Refining a nanobody against a formyl transferase domain

The target is a formyl transferase N-terminal domain-containing protein from Rhizobium sp. Root149.

Target sequence: MPDHIREQARYCIGYHPSLLPLHPGKIAVAEAIAAGDRVTGGTVYHLTDAMDGGPIAFQDWCFIGKGETPADLWRRALGPMGLELLLKTVDHLAAYGFIPAEEQERV

Starting nanobody, numbered sequentially along its chain: QVQLVESGGGLVQAGGSLRLSCAASGSFFGGNGMGWYRQAPGKQRELVAAINTRGDTYYADSVKGRFTLSRDNAKNTVYLQMNSLKPEDTAVYYCNVMIYTGYWGQGTQVTVSS

Backbone model:
């Protein structure tokens, strides 16, 4: 049973609430706000041994509201964006038989 | 693999206009936020204008009111209409997915003479 489940998962996909390669890591939303960024976004990417460093499938952006907290930004934009991008990923796989993979810029 | 081709640059006098085109291939066009970037000699590449999948647009303060970004999904093309050009707008202009991953094309040169 476990082996059949693992074999069905041919893609390992994650969502990170930053414009990767910017702000990798677990405080990405807070880091973008603290940096004074006007925009941020979310990235669906292929999971690899490199934390948040795998190839990008889909990415989008949103404004950071003036004075907005990380929790508010997540709830208003970055959470819903993640759902939309993951759904686009599944739809792309169904329509085309693969998930896009573009290597991240090394910075 | 996404392929993005910039065109429409040229030499223009200050106060003039140009329209840049970014033609995208494949399924990526409607599935990603898109941006126009520029790089002047000796400077870092900067984001000039962007459009997200919801249709929101962003413009850098230096170009706001002068540049207009539009999208034609039927042609898989994003346009940057640049009006009231200044010598400071001289740069190579690139399009890409937002903060993009690894490929920058040749770009299109915009030169604004005084």
């Amino acid at each position: 049973m476990p082996d059949h489940i693992r074999e069905q998962a041919r893609y390992c996909i994650g969502y990170h609430p930053s414009l990767l390669p910017l702000h990798p890591g677990k405080i990405a939303v807070a880091e973008a706000i603290a940096a004074g960024d006007r925009v941020t976004g979310g990235t669906v990417y292929h999971l690899t041994d490199a934390m948040d460093g795998g190839p990008i499938a889909f990415q989008d952006w949103c404004f950071i509201g003036k004075g907005e907290t990380p929790a508010d930004l997540w709830r208003r934009a970055l959470g819903p964006m993640g759902l939309e991008l993951l759904l686009k990923t599944v739809d792309h796989l169904a329509a085309y038989g693969f998930i896009p993979a573009e290597e991240q810029e090394r910075v | 693999q996404v392929q993005l081709v910039e065109s429409g640059g040229g030499l223009v006098q200050a106060g003039g206009s140009l329209r840049l085109s970014c033609a995208a291939s494949g399924s990526f066009f409607g599935g990603n936020g898109m941006g126009w970037y520029r790089q002047a000699p000796g400077k870092q590449r900067e984001l000039v204008a962007a459009i997200n999948t919801r249709g929101d647009t962003y413009y850098a303060d230096s170009v706001k009111g002068r540049f207009t970004l539009s999208r034609d999904n039927a042609k898989n093309t994003v346009y940057l209409q640049m009006n009231s050009l200044k010598p400071e707008d001289t740069a190579v202009y690139y399009c890409n997915v937002m903060i993009y991953t690894g490929y920058w094309g040749q770009g299109t040169q915009v030169t604004v003479s005084s």

All structures and effects on binding here are computed predictions, untested by experiment.

Does changing the binder's Tyr58 to Lys improve binding? Prediction: no, it stays about the same. The CDR2 tyrosine rests on the target's Trp61 and Phe63, and lysine on Trp61 and Val39. Its long carbon chain may stand in for the ring. The starting design remains the baseline.

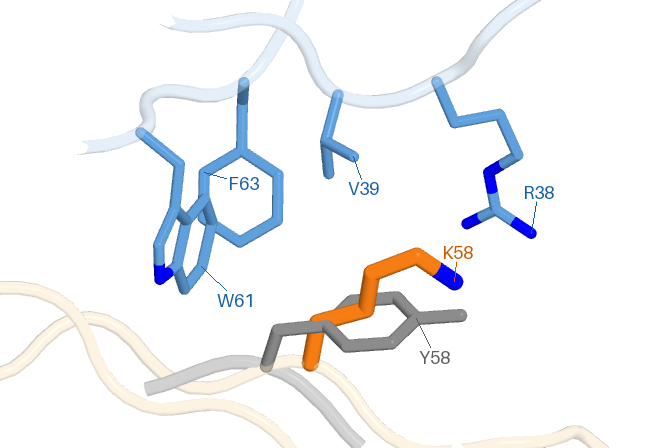
Tyr58 to Lys near the target's Trp61 and Phe63, with the old side chain gray, the new one orange and target residues blue. Each close-up shows one of several predicted models, with close polar atoms joined by dashes; only those that persist from model to model count as bonds in the text.

Would Asn52 to Phe, Ile99 to His, Tyr100 to Asn and Gly102 to Asn be a step backward? Prediction: yes, a large one, with no reliable pose. Phenylalanine cannot make Asn52's hydrogen bond to the backbone of the target's Trp61. That is a plausible cause, since the replaced CDR3 residues only graze the target.

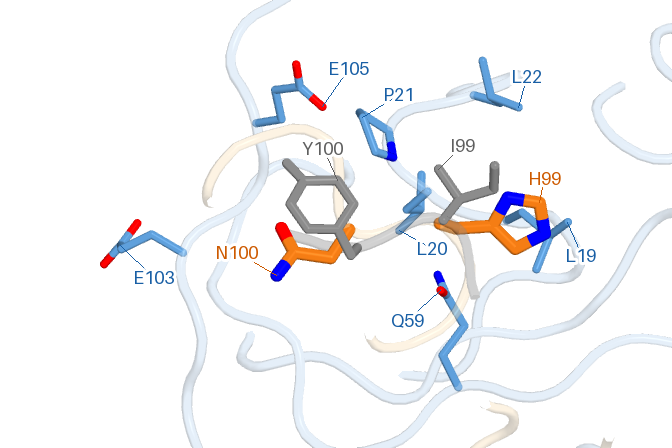
Ile99 to His and Tyr100 to Asn, overlaid on the earlier pose near the target's Pro21 and Gln59.

Does binding get worse or better with Gly31 to Asp, Thr53 to Ser, Ile99 to Lys and Thr101 to Ala? Prediction: worse, most likely, and the pose is uncertain. Thr53 packs and hydrogen-bonds against the target's Asp60, and Thr101 lies on its Ile56. Smaller side chains may fit less snugly, but no single change can be blamed.

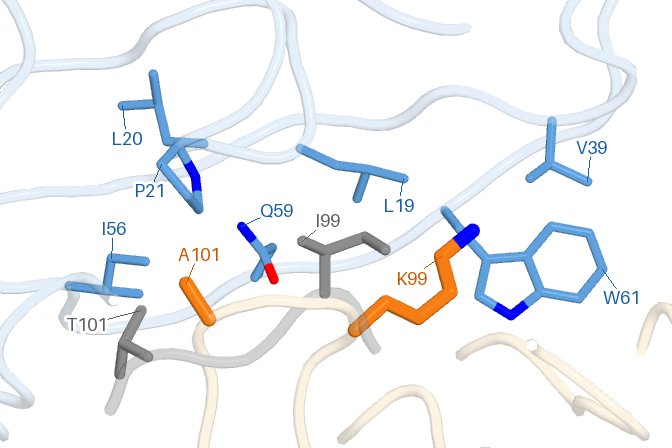
Thr101 to Ala and Ile99 to Lys near the target's Ile56 and Gln59.

Does Arg54 to Lys strengthen binding? Prediction: no, it hardly moves. Either positive side chain reaches from CDR2 to form a salt bridge with the target's Glu84. The baseline is unchanged.

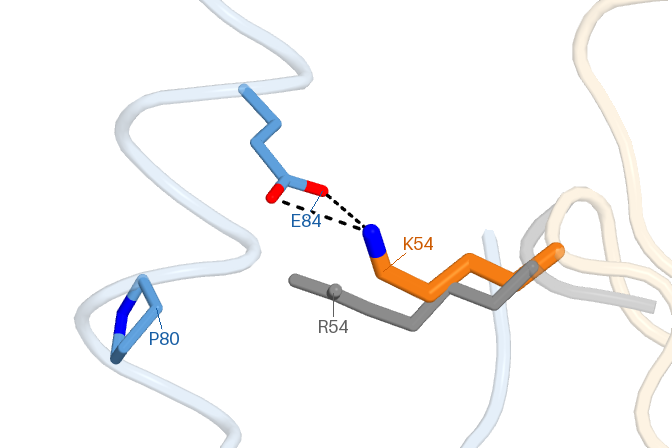
Arg54 to Lys beside the target's Glu84.

Would Gly33 to Pro set the binder back? Prediction: no, it is a step forward and becomes the baseline. Proline has no backbone NH, and glycine's backbone hydrogen bond with the target's Gln59 disappears. The neighboring Asn32 trades its own bond to Gln59 for one to the target's Lys88. Proline may help by stiffening CDR1 in a suitable shape.

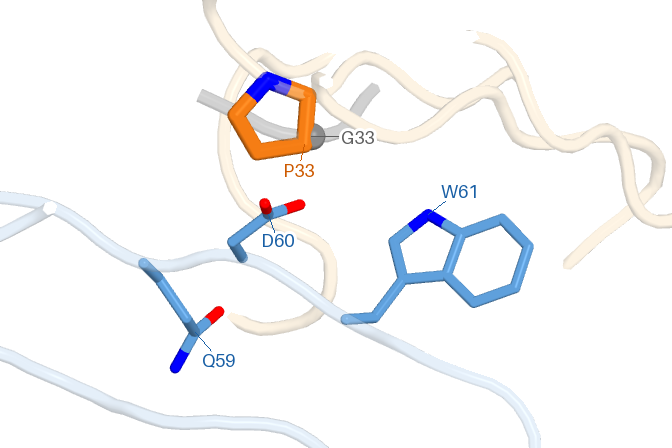
Gly33 to Pro beside the target's Gln59, Asp60 and Trp61.

Is binding worse or better with Asn52 to Thr? Prediction: far worse, with no dependable pose. Asparagine both packs on the target's Trp61 and hydrogen-bonds to its backbone. Threonine is also polar, but its shorter, branched side chain probably cannot do the same job.

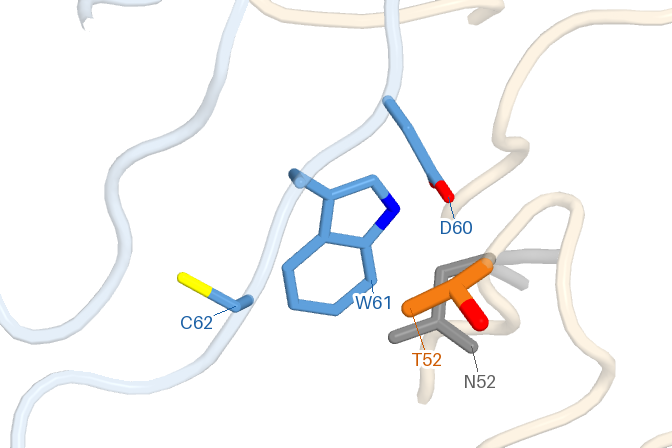
Asn52 to Thr near the target's Asp60, Trp61 and Cys62.

Do Gly31 to Leu, Arg54 to Lys and Tyr100 to Gly improve binding? Prediction: yes, and all three enter the baseline. Leu31 gains a backbone hydrogen bond to the target's Lys88, while Gly100 gives up tyrosine's packing on the target's Pro21. Position 54 makes only slight contact before and after. The new bond may help, though the credit belongs to the group.

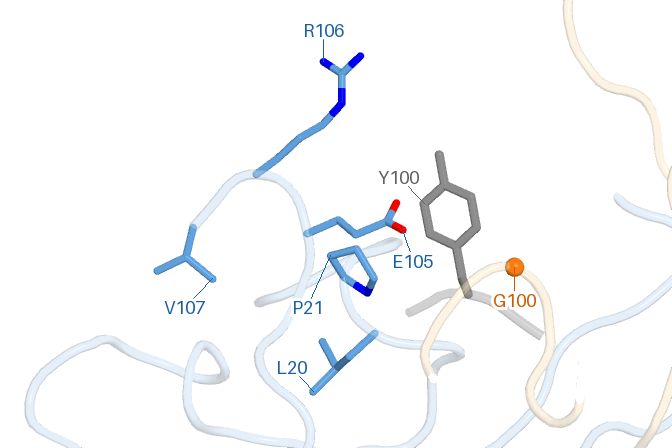
Tyr100 to Gly near the target's Pro21 and Glu105.

Would Thr101 to Gly be a step backward? Prediction: no, more like standing still. By now this CDR3 threonine only brushes the target's Ile56 and Glu105, so there seems little to lose. The baseline keeps Thr101.

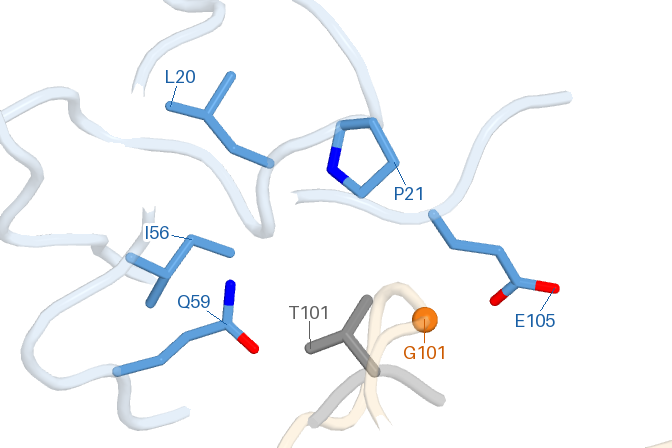
Thr101 to Gly near the target's Ile56 and Glu105.

Which way does binding go with Lys54 to Arg, Asp56 to Glu, Thr101 to Leu and Gly102 to Trp? Prediction: worse, most likely. Glu56 still packs on the target's Phe63 and Leu101 reaches its Glu102, but Arg54 and Trp102 find no lasting partner. The pose shifts, and the binder's Pro33 and Tyr58 lose packing on Gln59 and Phe63, respectively, which may outweigh the gains.

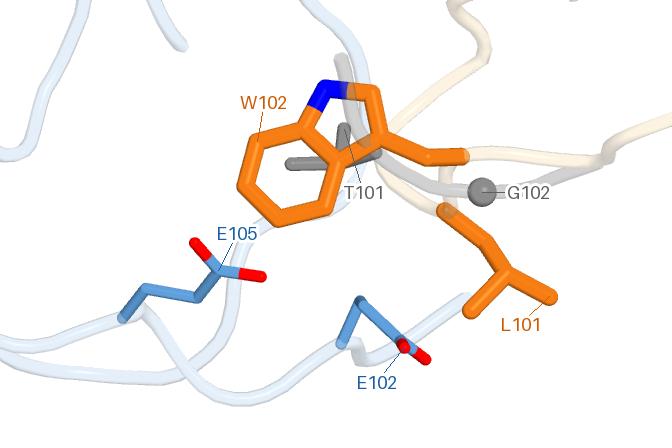
Thr101 to Leu and Gly102 to Trp near the target's Glu102 and Glu105, with the old binder overlaid on the new pose.

Does Asn32 to Thr help binding? Prediction: no, it binds worse. Asparagine's amide hydrogen-bonds to Lys88 on the target's helix, whereas threonine scarcely reaches it. The binder's Pro33 also stops packing on the target's Gln59. The amide's extra reach seems to matter in CDR1.

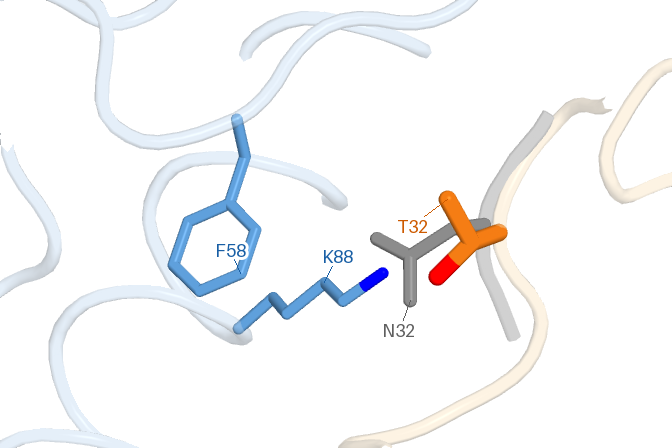
Asn32 to Thr near the target's Phe58 and Lys88.

Would Phe29 to Ala, Tyr58 to Leu, Tyr59 to Ile and Gly100 to Asp cost the binder anything? Prediction: no, it holds about level. Leu58 keeps contact with the target's Trp61, and positions 59 and 100 stay peripheral. Yet Ala29 loses phenylalanine's packing on the target's Lys88, Asp91, His92 and Tyr96, and the contacts do not explain why that is tolerated. None of these changes is kept.

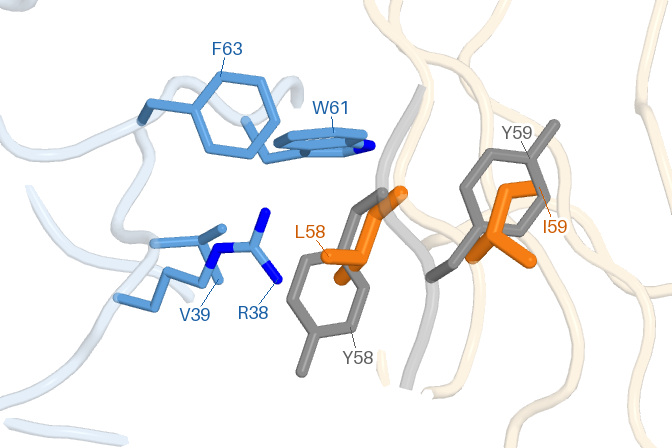
Tyr58 to Leu and Tyr59 to Ile near the target's Arg38, Trp61 and Phe63.

Does binding fall or rise with Phe29 to Trp, Asn52 to Tyr, Gly102 to Asn and Tyr103 to His? Prediction: it falls sharply, and no pose is convincing. Losing Asn52's bond to the target's Trp61 is again a suspect. Tryptophan might also crowd the helix under Phe29, but it is not tested alone.

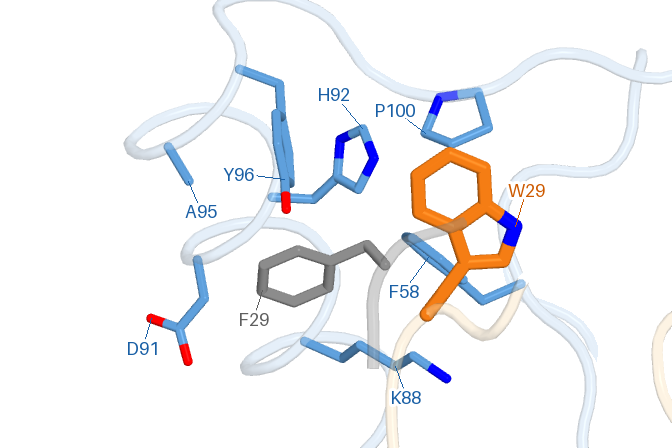
Phe29 to Trp near the target's Lys88, Asp91, His92 and Tyr96.

Does Gly100 to Tyr improve binding? Prediction: no, it stays about the same, and glycine remains. The ring again packs on the target's Pro21, apparently to little benefit. This suggests that removing it was not the main source of the earlier gain.

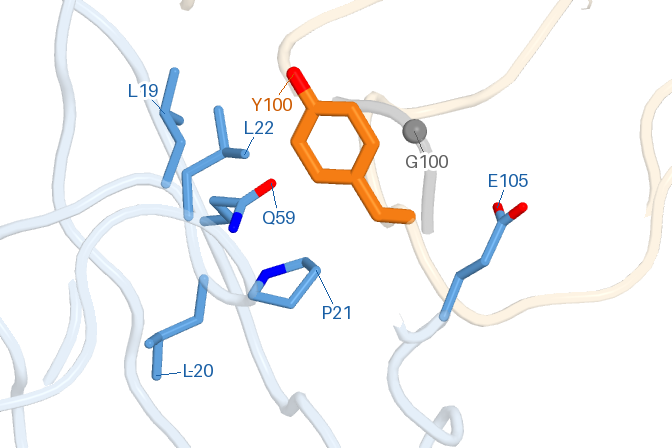
Gly100 to Tyr near the target's Pro21, with the old binder overlaid on the new pose.

Would Asn32 to Tyr, Pro33 to Ile and Ile99 to Val be a step backward? Prediction: yes, binding worsens greatly. Both Asn32's hydrogen bond and Leu31's backbone bond to the target's Lys88 vanish, and the shorter Val99 no longer packs on its Trp61. Ile33 gains packing on the target's Asp60 and Trp61, which apparently cannot compensate.

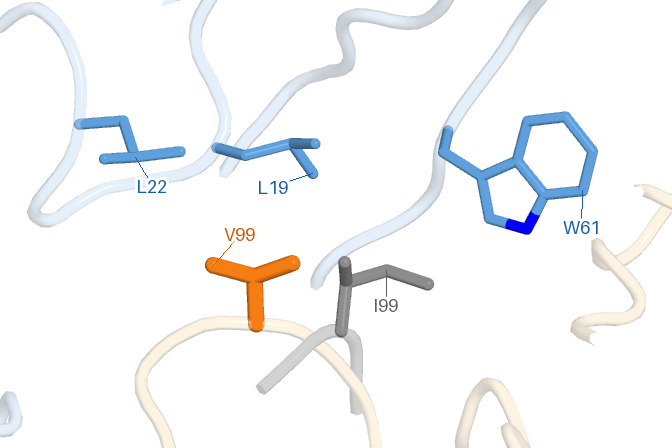
Ile99 to Val near the target's Leu19, Leu22 and Trp61.

Is binding worse or better with Thr53 to Lys? Prediction: worse, most likely. The backbone bond to the target's Asp60 survives, but threonine's side-chain bond and packing there are lost. Lysine forms a salt bridge with the target's Glu84, yet also approaches its positive Lys88. The lost fit and the repulsion may together outweigh the bridge.

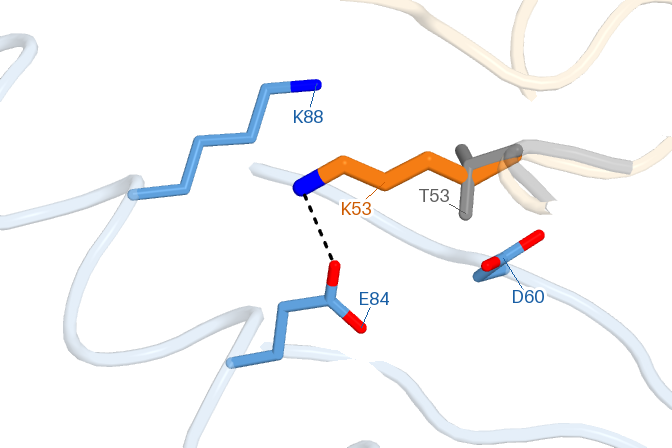
Thr53 to Lys among the target's Asp60, Glu84 and Lys88.

Do Phe28 to Ile, Lys54 to His, Tyr58 to Lys and Thr101 to Gly improve binding? Prediction: yes, and all four join the baseline. The pose shifts, so that the backbones of Ile28 and Gly26 hydrogen-bond to the target's Tyr96, and Ser27 packs on its Tyr96 and Phe98. His54 hydrogen-bonds to the target's Glu84, while Lys58 keeps the packing on Trp61 and Phe63. The changes at 58 and 101 were each neutral alone in earlier designs, which hints at 28 and 54 without isolating either.

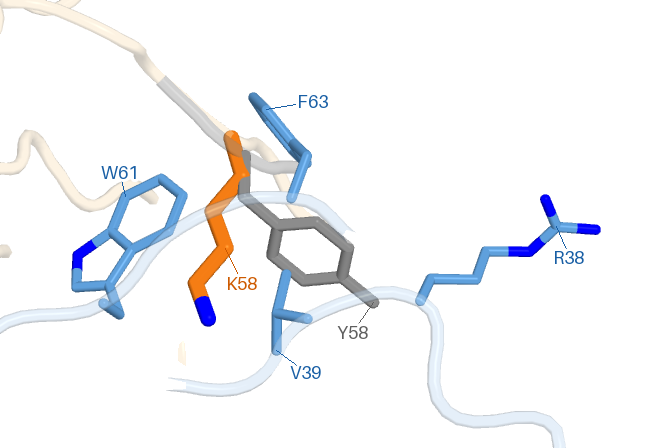
Tyr58 to Lys near the target's Val39, Trp61 and Phe63.

Would Ile28 to Met, Pro33 to Thr, Ala50 to Trp and Asn52 to Met set the binder back? Prediction: yes, severely, leaving no trustworthy pose. Ala50 and Asn52 both lie against the target's Trp61, where added bulk may not fit, and methionine cannot supply the amide's hydrogen bond. Losing proline could also loosen CDR1.

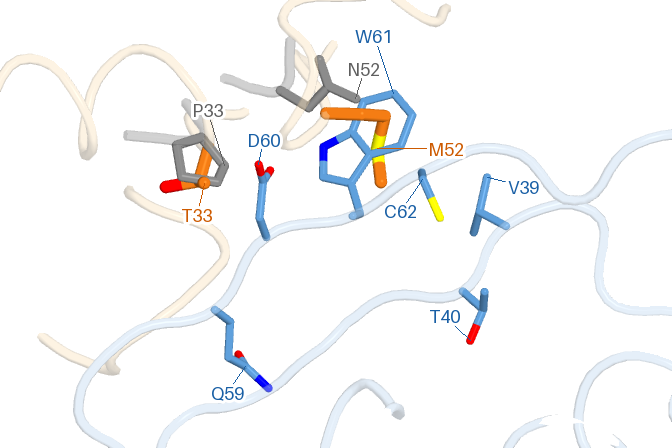
Asn52 to Met and Pro33 to Thr, overlaid on the earlier pose near the target's Asp60 and Trp61.

How does binding fare with Ser27 to Met, Asn52 to Arg, His54 to Asn and Gly100 to Tyr? Prediction: much worse, with the pose unresolved. Asn52 is replaced again, and His54's bond to the target's Glu84 is put at risk. Gly100 now makes a backbone hydrogen bond with the target's Ala57, so tyrosine may be less welcome than before.

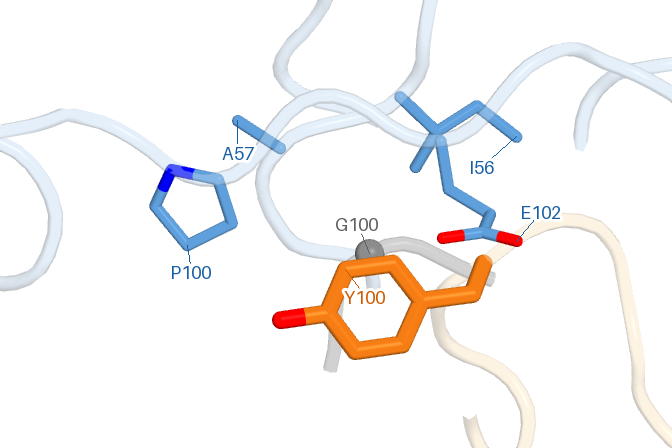
Gly100 to Tyr near the target's Ile56 and Ala57.

Does Asp56 to Ser improve binding? Prediction: no, it binds far worse. The CDR2 aspartate packs on the target's Trp61 and Phe63. Serine hydrogen-bonds to Trp61 instead, in a different pose, so it may be too small to hold the original arrangement.

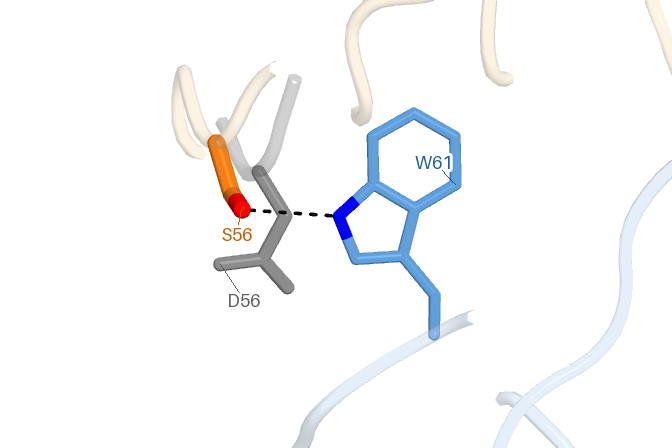
Asp56 to Ser beside the target's Trp61, with the old binder overlaid on the new pose.

The best design carries Ile28, Leu31, Pro33, His54, Lys58, Gly100 and Gly101. It has a confidently modelled interface and is predicted to bind far better than the start.

Final sequence: QVQLVESGGGLVQAGGSLRLSCAASGSIFGLNPMGWYRQAPGKQRELVAAINTHGDTKYADSVKGRFTLSRDNAKNTVYLQMNSLKPEDTAVYYCNVMIGGGYWGQGTQVTVSS

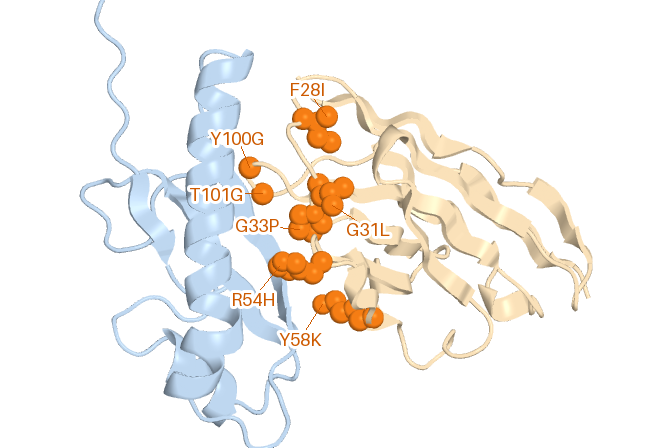
The final complex, with the target pale blue, the binder pale orange and side chains that differ from the start as orange spheres.

The predictions favor a CDR2 fitted closely to the target's strand from Asp60 to Phe63. That means Asn52's amide against Trp61, Thr53's compact hydroxyl side chain against Asp60, and Asp56 packed on Trp61 and Phe63. Position 58 accepts tyrosine or lysine, and position 54 suits a hydrogen-bond donor facing the target's Glu84.

In CDR1, they favor proline at 33, Asn32's amide and Leu31's backbone bonded to the target's Lys88, and backbone bonds from 26 and 28 to its Tyr96. CDR3 adds hydrophobic packing from Ile99 on the target's Phe58 and Pro100, and a backbone bond from Gly100 to its Ala57.

Above all, the predictions argue against replacing Asn52, since every variant without it fares far worse. They also disfavor shortening side chain 32 or 56, and placing a lysine at 53, close to the target's Lys88.